The target is an HTH lysR-type domain-containing protein from Saccharospirillaceae.

Target sequence: MIDLNLYRVFDAVYRERNLTLAGRRLGVSQPAVSNALGRLRSHYNDPLFIRRGREMRPTALAERIVPTVQQALMMLGETLEPGR

Starting antibody Fv, numbered sequentially along each chain: VH: EVKLHQSGAELVNPGASVKISCKAPGYASTYSYTEWVKQRPGHGLEWIGEIDPENGKTNYNEKFKDKATFTADTSSNTAYMQLSSLTSDDSAVYYCAKGSVRYWGQGTTVTVSS VL: DIELTQSPSSMYASLGERVTITCKASQDIEKSLNWFQQKPGKSPKTLIYHSNFLNDGVPSRFSGSGSGQDYSLIISSLEFEDMGIYYCLQTYDPPATFGGGTKLELK

All structures and binding changes described here come from a computational model, not from measurement.

The variant with aspartate in place of heavy Tyr33 is predicted to bind the target worse. This CDR-H1 tyrosine lies against target Arg57. Aspartate forms a salt bridge with that arginine instead, and light Ser32 gains a hydrogen bond to the backbone of target Arg51. The ring's broad contact may be worth more than a charge pair, which must pay for displacing water.

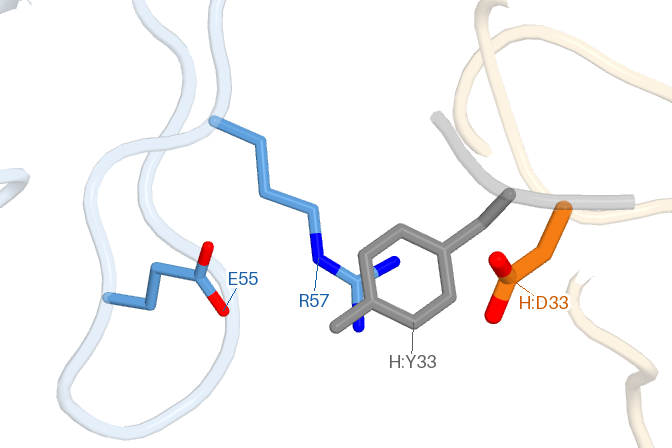
Aspartate in place of heavy Tyr33 near target Glu55 and Arg57, with the old side chain gray, the new one orange and the target's residues blue. Only one of the repeated predictions is pictured each time, with dashes for its possible hydrogen bonds; the text follows the consensus of the predictions, so the two can differ.

In this model, glutamine in place of heavy Glu35 appears to leave the binder far worse at binding the target. The CDR-H1 glutamate forms a salt bridge with target Arg52, whereas the variant has no reliable placement on the target. Glutamine is nearly the same size but neutral, which suggests that the charge matters.

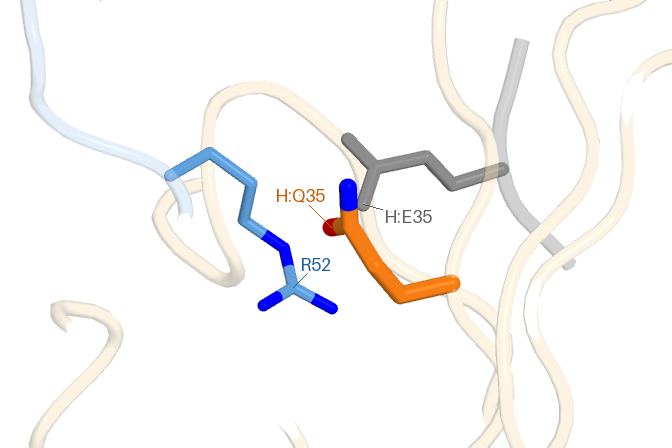
Glutamine in place of heavy Glu35, beside target Arg52.

With glycine in place of light Ser32 and arginine in place of light Tyr92, the predicted association with the target improves. In CDR-L1, the serine only grazes target Ile50 and Arg51, and glycine makes no lasting contact. In CDR-L3, arginine preserves the tyrosine's packing against target Arg51 and its main-chain hydrogen bond with target Gly53, and adds another bond to the Gly53 backbone. That may offset the like charge near Arg51, but neither substitution can be credited alone. Both are carried forward in the parent sequence, the best design so far.

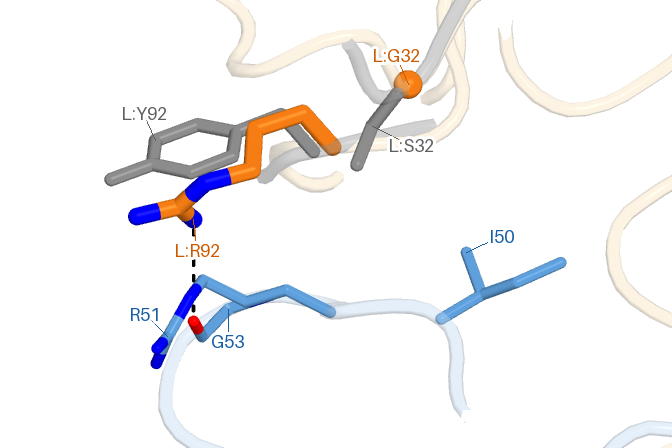
Glycine in place of light Ser32 and arginine in place of light Tyr92, with target Ile50, Arg51 and Gly53.

The variant with phenylalanine in place of heavy Gly99 is expected to bind far worse. This CDR-H3 glycine has no stable contact with the target, and the variant yields no dependable complex. A large ring may be hard to accommodate in this setting, though the contacts do not reveal the cause.

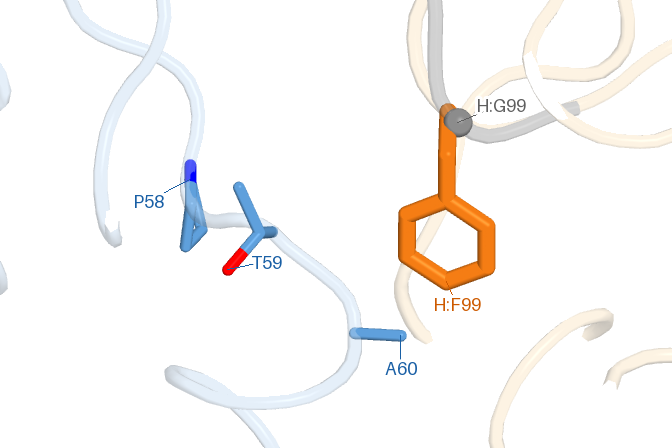
Phenylalanine in place of heavy Gly99, laid onto the parent pose near target Pro58, Thr59 and Ala60.

In this model, serine in place of heavy Glu54 and phenylalanine in place of light Arg92 appear to leave binding no better or worse. Neither residue at heavy 54, in CDR-H2, engages the target steadily. Phenylalanine retains the packing on target Arg51 and the main-chain bond with Gly53. It gives up the extra hydrogen bond but also removes the like charge, and these effects may cancel. The parent sequence is kept.

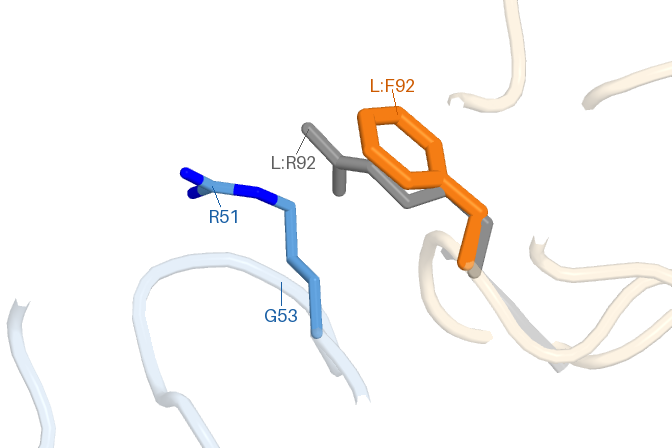
Phenylalanine in place of light Arg92, beside target Arg51 and Gly53.

With tryptophan in place of heavy Glu35, the modelled association deteriorates sharply. The parent's salt bridge to target Arg52 becomes impossible, and no clear binding arrangement emerges. Crowding may contribute, but the glutamine result suggests that losing the charge is enough.

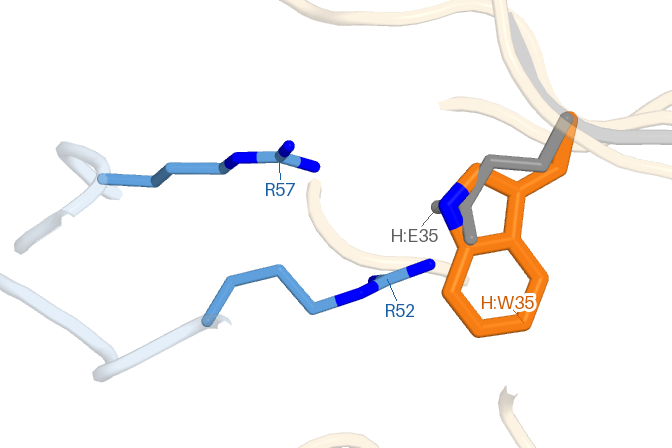
Tryptophan in place of heavy Glu35, laid onto the parent pose near target Arg52 and Arg57.

The variant with methionine in place of light Phe53 is predicted to bind far worse. The CDR-L2 ring rests on a target loop formed by Asn45, Asp46 and Pro47; with methionine, the binder's position is uncertain. Both side chains are hydrophobic, so the loop probably prefers a flat, rigid face, such as aromatic rings often present to proline.

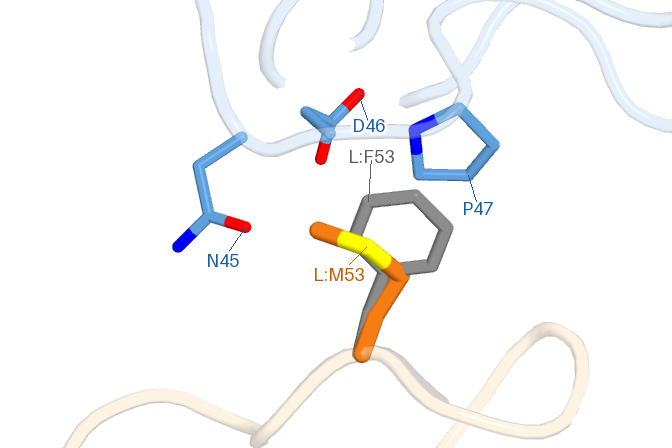
Methionine in place of light Phe53, laid onto the parent pose near target Asn45, Asp46 and Pro47.

In this model, tryptophan in place of heavy Glu50 appears to weaken binding greatly. This CDR-H2 glutamate pairs with both target Arg52 and Arg57, and the variant cannot be placed convincingly. Removing the partner of two arginines is a likely cause, although the added bulk may also matter.

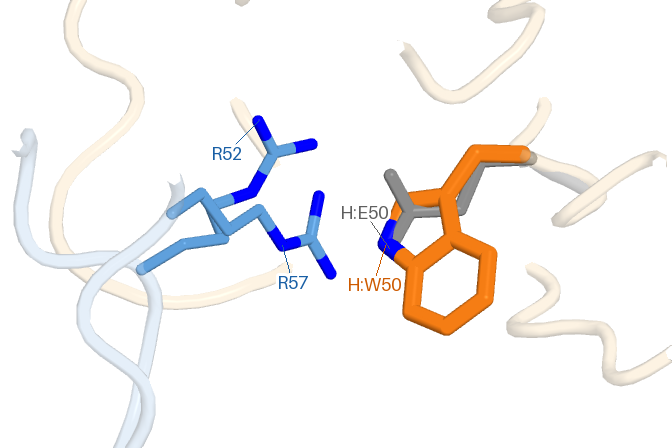
Tryptophan in place of heavy Glu50, laid onto the parent pose near target Arg52 and Arg57.

With arginine in place of heavy Tyr31, the computed association improves. In the parent sequence, this CDR-H1 tyrosine only brushes target Glu63. Arginine reaches target Tyr14 and packs against it, at the price of approaching the positive target Arg17. The new packing plausibly outweighs that repulsion, and heavy Arg31 joins the parent sequence.

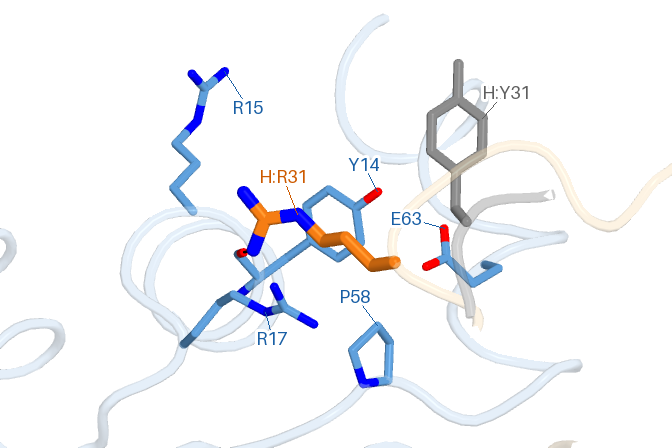
Arginine in place of heavy Tyr31, with target Tyr14, Arg15, Arg17, Pro58 and Glu63.

The variant with tryptophan in place of heavy Glu35 and glutamine in place of light Asp93 is expected to bind far worse, and it has no reliable bound structure. The CDR-L3 aspartate makes only marginal contact with target Gly53, while the glutamate pairs with target Arg52. Tryptophan alone was already very damaging, so little can be learned about light 93.

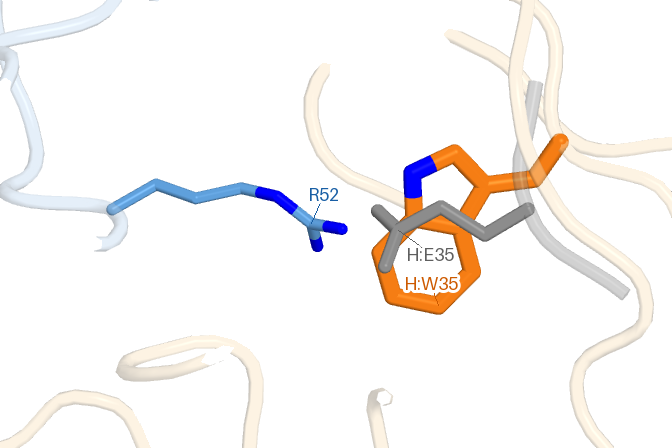
Tryptophan in place of heavy Glu35, beside target Arg52.

In this model, phenylalanine in place of heavy Tyr33 and lysine in place of light Tyr49 appear to leave the binder far worse at binding. Heavy Tyr33 packs against target Arg57, while light Tyr49, a framework residue, hydrogen-bonds to target Asp46 and lies on Pro47. The variant's placement is unresolved. Phenylalanine keeps a ring and lysine does not, making lysine the likelier cause, but the two are not tested separately.

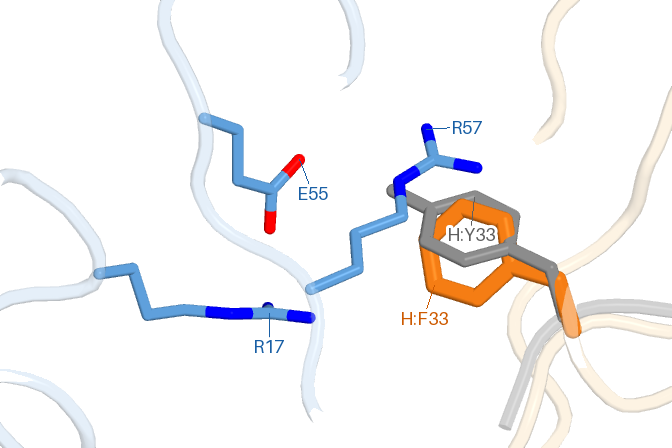
Phenylalanine in place of heavy Tyr33, laid onto the parent pose near target Arg17, Glu55 and Arg57.

With aspartate in place of heavy Arg31 and arginine in place of light Tyr49, the predicted association deteriorates severely. The parent's side chains pack on target Tyr14 and Pro47, respectively, and the variant gives no trustworthy complex. The new charges might seem to complement target Arg17 and Asp46, but they apparently cannot replace what is lost. Either substitution could be responsible.

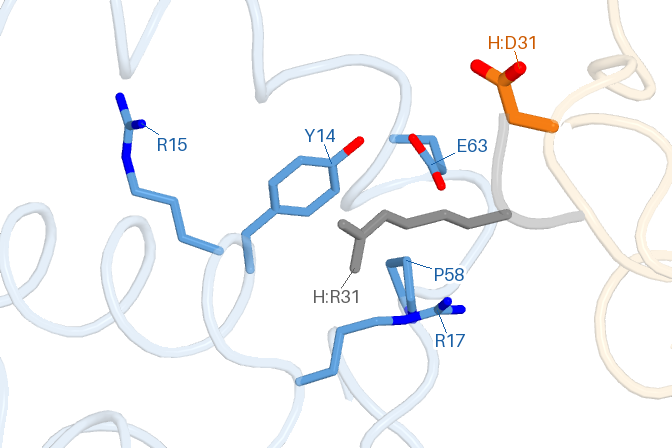
Aspartate in place of heavy Arg31, laid onto the parent pose near target Tyr14, Arg15, Arg17, Pro58 and Glu63.

The variant with phenylalanine in place of heavy Gly99, now made alongside heavy Arg31, is predicted to bind better. Where glycine has no lasting contact, the ring packs against target Thr59, Ala60 and Glu63, at the start of a helix. Heavy Arg31 also gains a salt bridge with Glu63. The earlier Phe99 variant differs only in having tyrosine at heavy 31, so the two positions seem to be coupled, perhaps through their shared contact with Glu63. Heavy Phe99 enters the parent sequence.

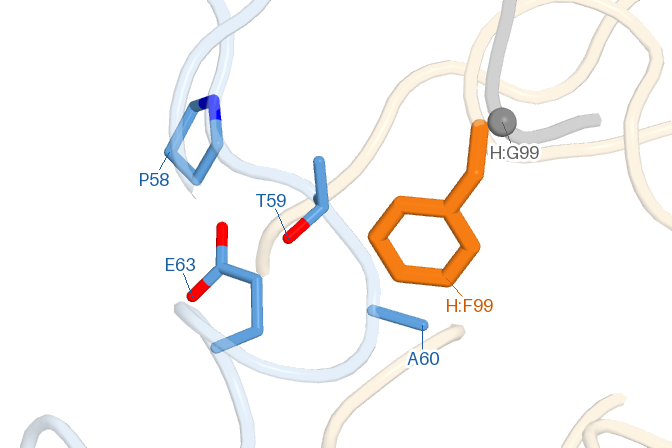
Phenylalanine in place of heavy Gly99, with target Pro58, Thr59, Ala60 and Glu63.

In this model, glutamate in place of heavy Tyr27 and tyrosine in place of heavy Phe99 appear to leave binding about the same. The CDR-H1 tyrosine's hydrogen bond to target Arg64 disappears, and glutamate finds no stable partner. Tyr99 covers the same three target residues as phenylalanine. Unless the effects offset each other, the lost bond is dispensable and the added hydroxyl tolerated. The parent sequence stands.

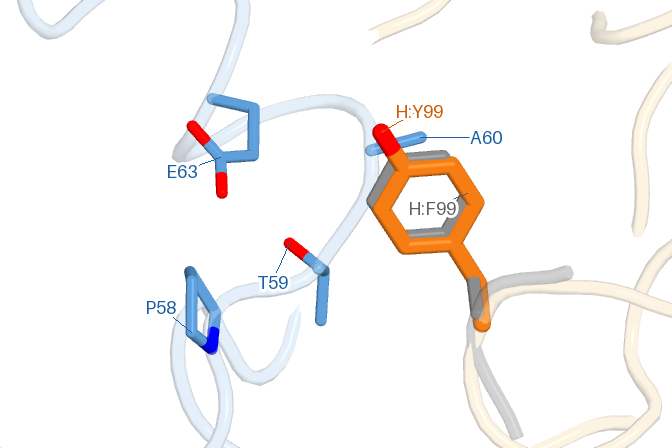
Tyrosine in place of heavy Phe99, with target Pro58, Thr59, Ala60 and Glu63.

With tyrosine in place of light Phe53 and leucine in place of light Arg92, the modelled association seems to hold. Tyrosine preserves the packing on target Asn45, Asp46 and Pro47, consistent with a preference for a ring. Leucine, like phenylalanine before it, sheds the extra hydrogen bond and the like charge while keeping the contact with target Arg51 and the main-chain bond with Gly53. Neither substitution is adopted.

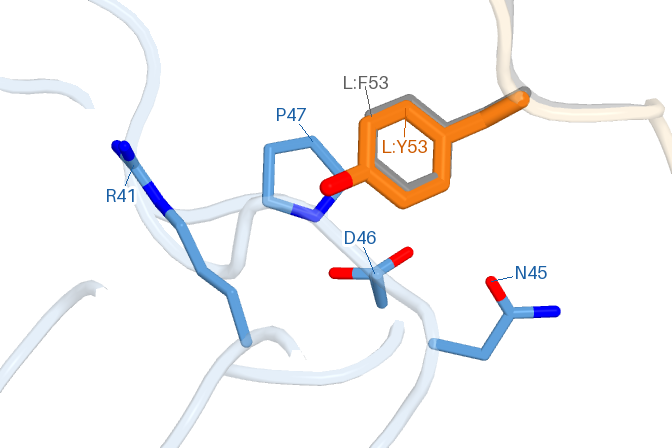
Tyrosine in place of light Phe53, with target Arg41, Asn45, Asp46 and Pro47.

The variant with leucine in place of heavy Arg31 is expected to bind worse. Leucine still packs against target Glu63 but cannot form the salt bridge, and the backbone of light Thr91 loses a hydrogen bond to target Arg52. Arginine's charge therefore seems to add something beyond packing.

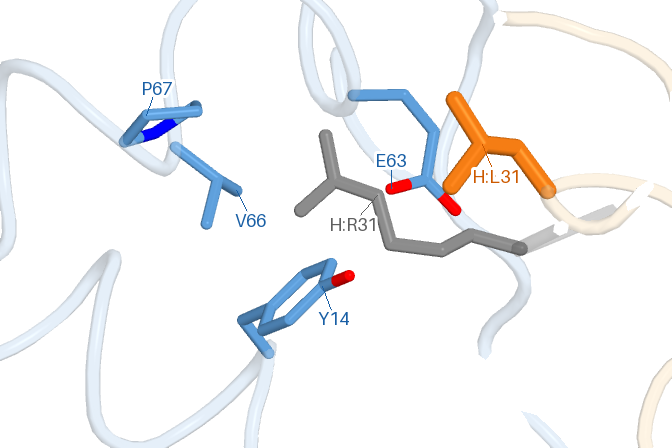
Leucine in place of heavy Arg31, with target Tyr14, Glu63, Val66 and Pro67.

In this model, leucine in place of heavy Phe99 appears to leave the binder worse at binding. Of the ring's three target contacts, only Ala60 remains, and light Glu30 loses its salt bridge with target Arg51. Target Arg17 gains a salt bridge with heavy Asp52 and a hydrogen bond with the heavy Arg31 backbone, but these apparently do not compensate. Leucine is probably too small to cover the patch.

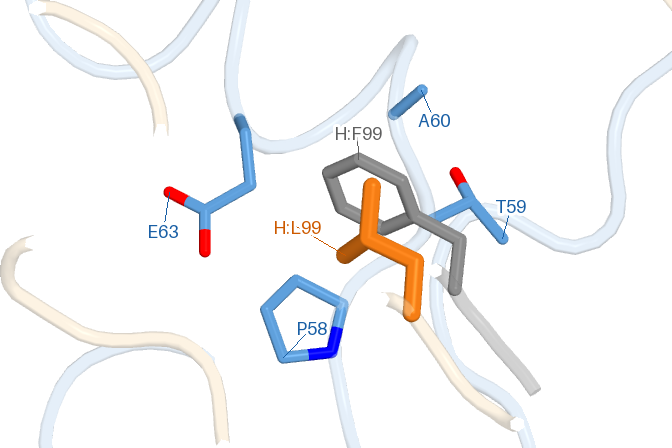
Leucine in place of heavy Phe99, with target Pro58, Thr59, Ala60 and Glu63.

The best design overall carries heavy Arg31 and Phe99 with light Gly32 and Arg92. Its interface is confidently modelled, and it is predicted to bind far better than the starting antibody.

Final sequence: VH: EVKLHQSGAELVNPGASVKISCKAPGYASTRSYTEWVKQRPGHGLEWIGEIDPENGKTNYNEKFKDKATFTADTSSNTAYMQLSSLTSDDSAVYYCAKFSVRYWGQGTTVTVSS VL: DIELTQSPSSMYASLGERVTITCKASQDIEKGLNWFQQKPGKSPKTLIYHSNFLNDGVPSRFSGSGSGQDYSLIISSLEFEDMGIYYCLQTRDPPATFGGGTKLELK

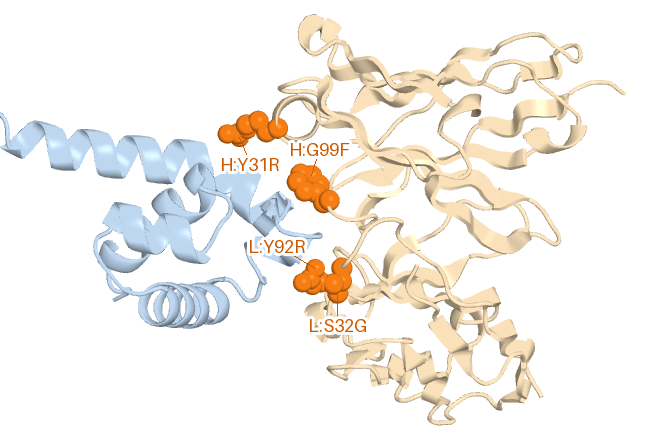
The whole final complex, with the target pale blue, the binder pale orange and the side chains that differ from the start as orange spheres.

Against this target, the predictions favor acidic side chains facing the strand arginines: heavy Glu35 and Glu50 at Arg52, with Glu50 also reaching Arg57. Light Glu30 similarly pairs with target Arg51, though it is never varied. The predictions also favor aromatic rings at heavy 33, against target Arg57, and at light 53, over the loop from Asn45 to Pro47. Light Tyr49 is best retained beside that loop, although the evidence comes only from paired substitutions. Around target Glu63, the preferred combination is arginine at heavy 31 with phenylalanine, or probably tyrosine, at heavy 99. Light 92 seems permissive, since every residue tried keeps the main-chain bond to target Gly53.

The changes to avoid are neutral or bulky replacements for heavy Glu35 and Glu50, aliphatic chains in place of the rings at light 53 and heavy 99, and phenylalanine at heavy 99 while heavy 31 is still tyrosine. Trading a well-packed tyrosine for a charged residue is also disfavored, even when an opposite charge lies nearby on the target.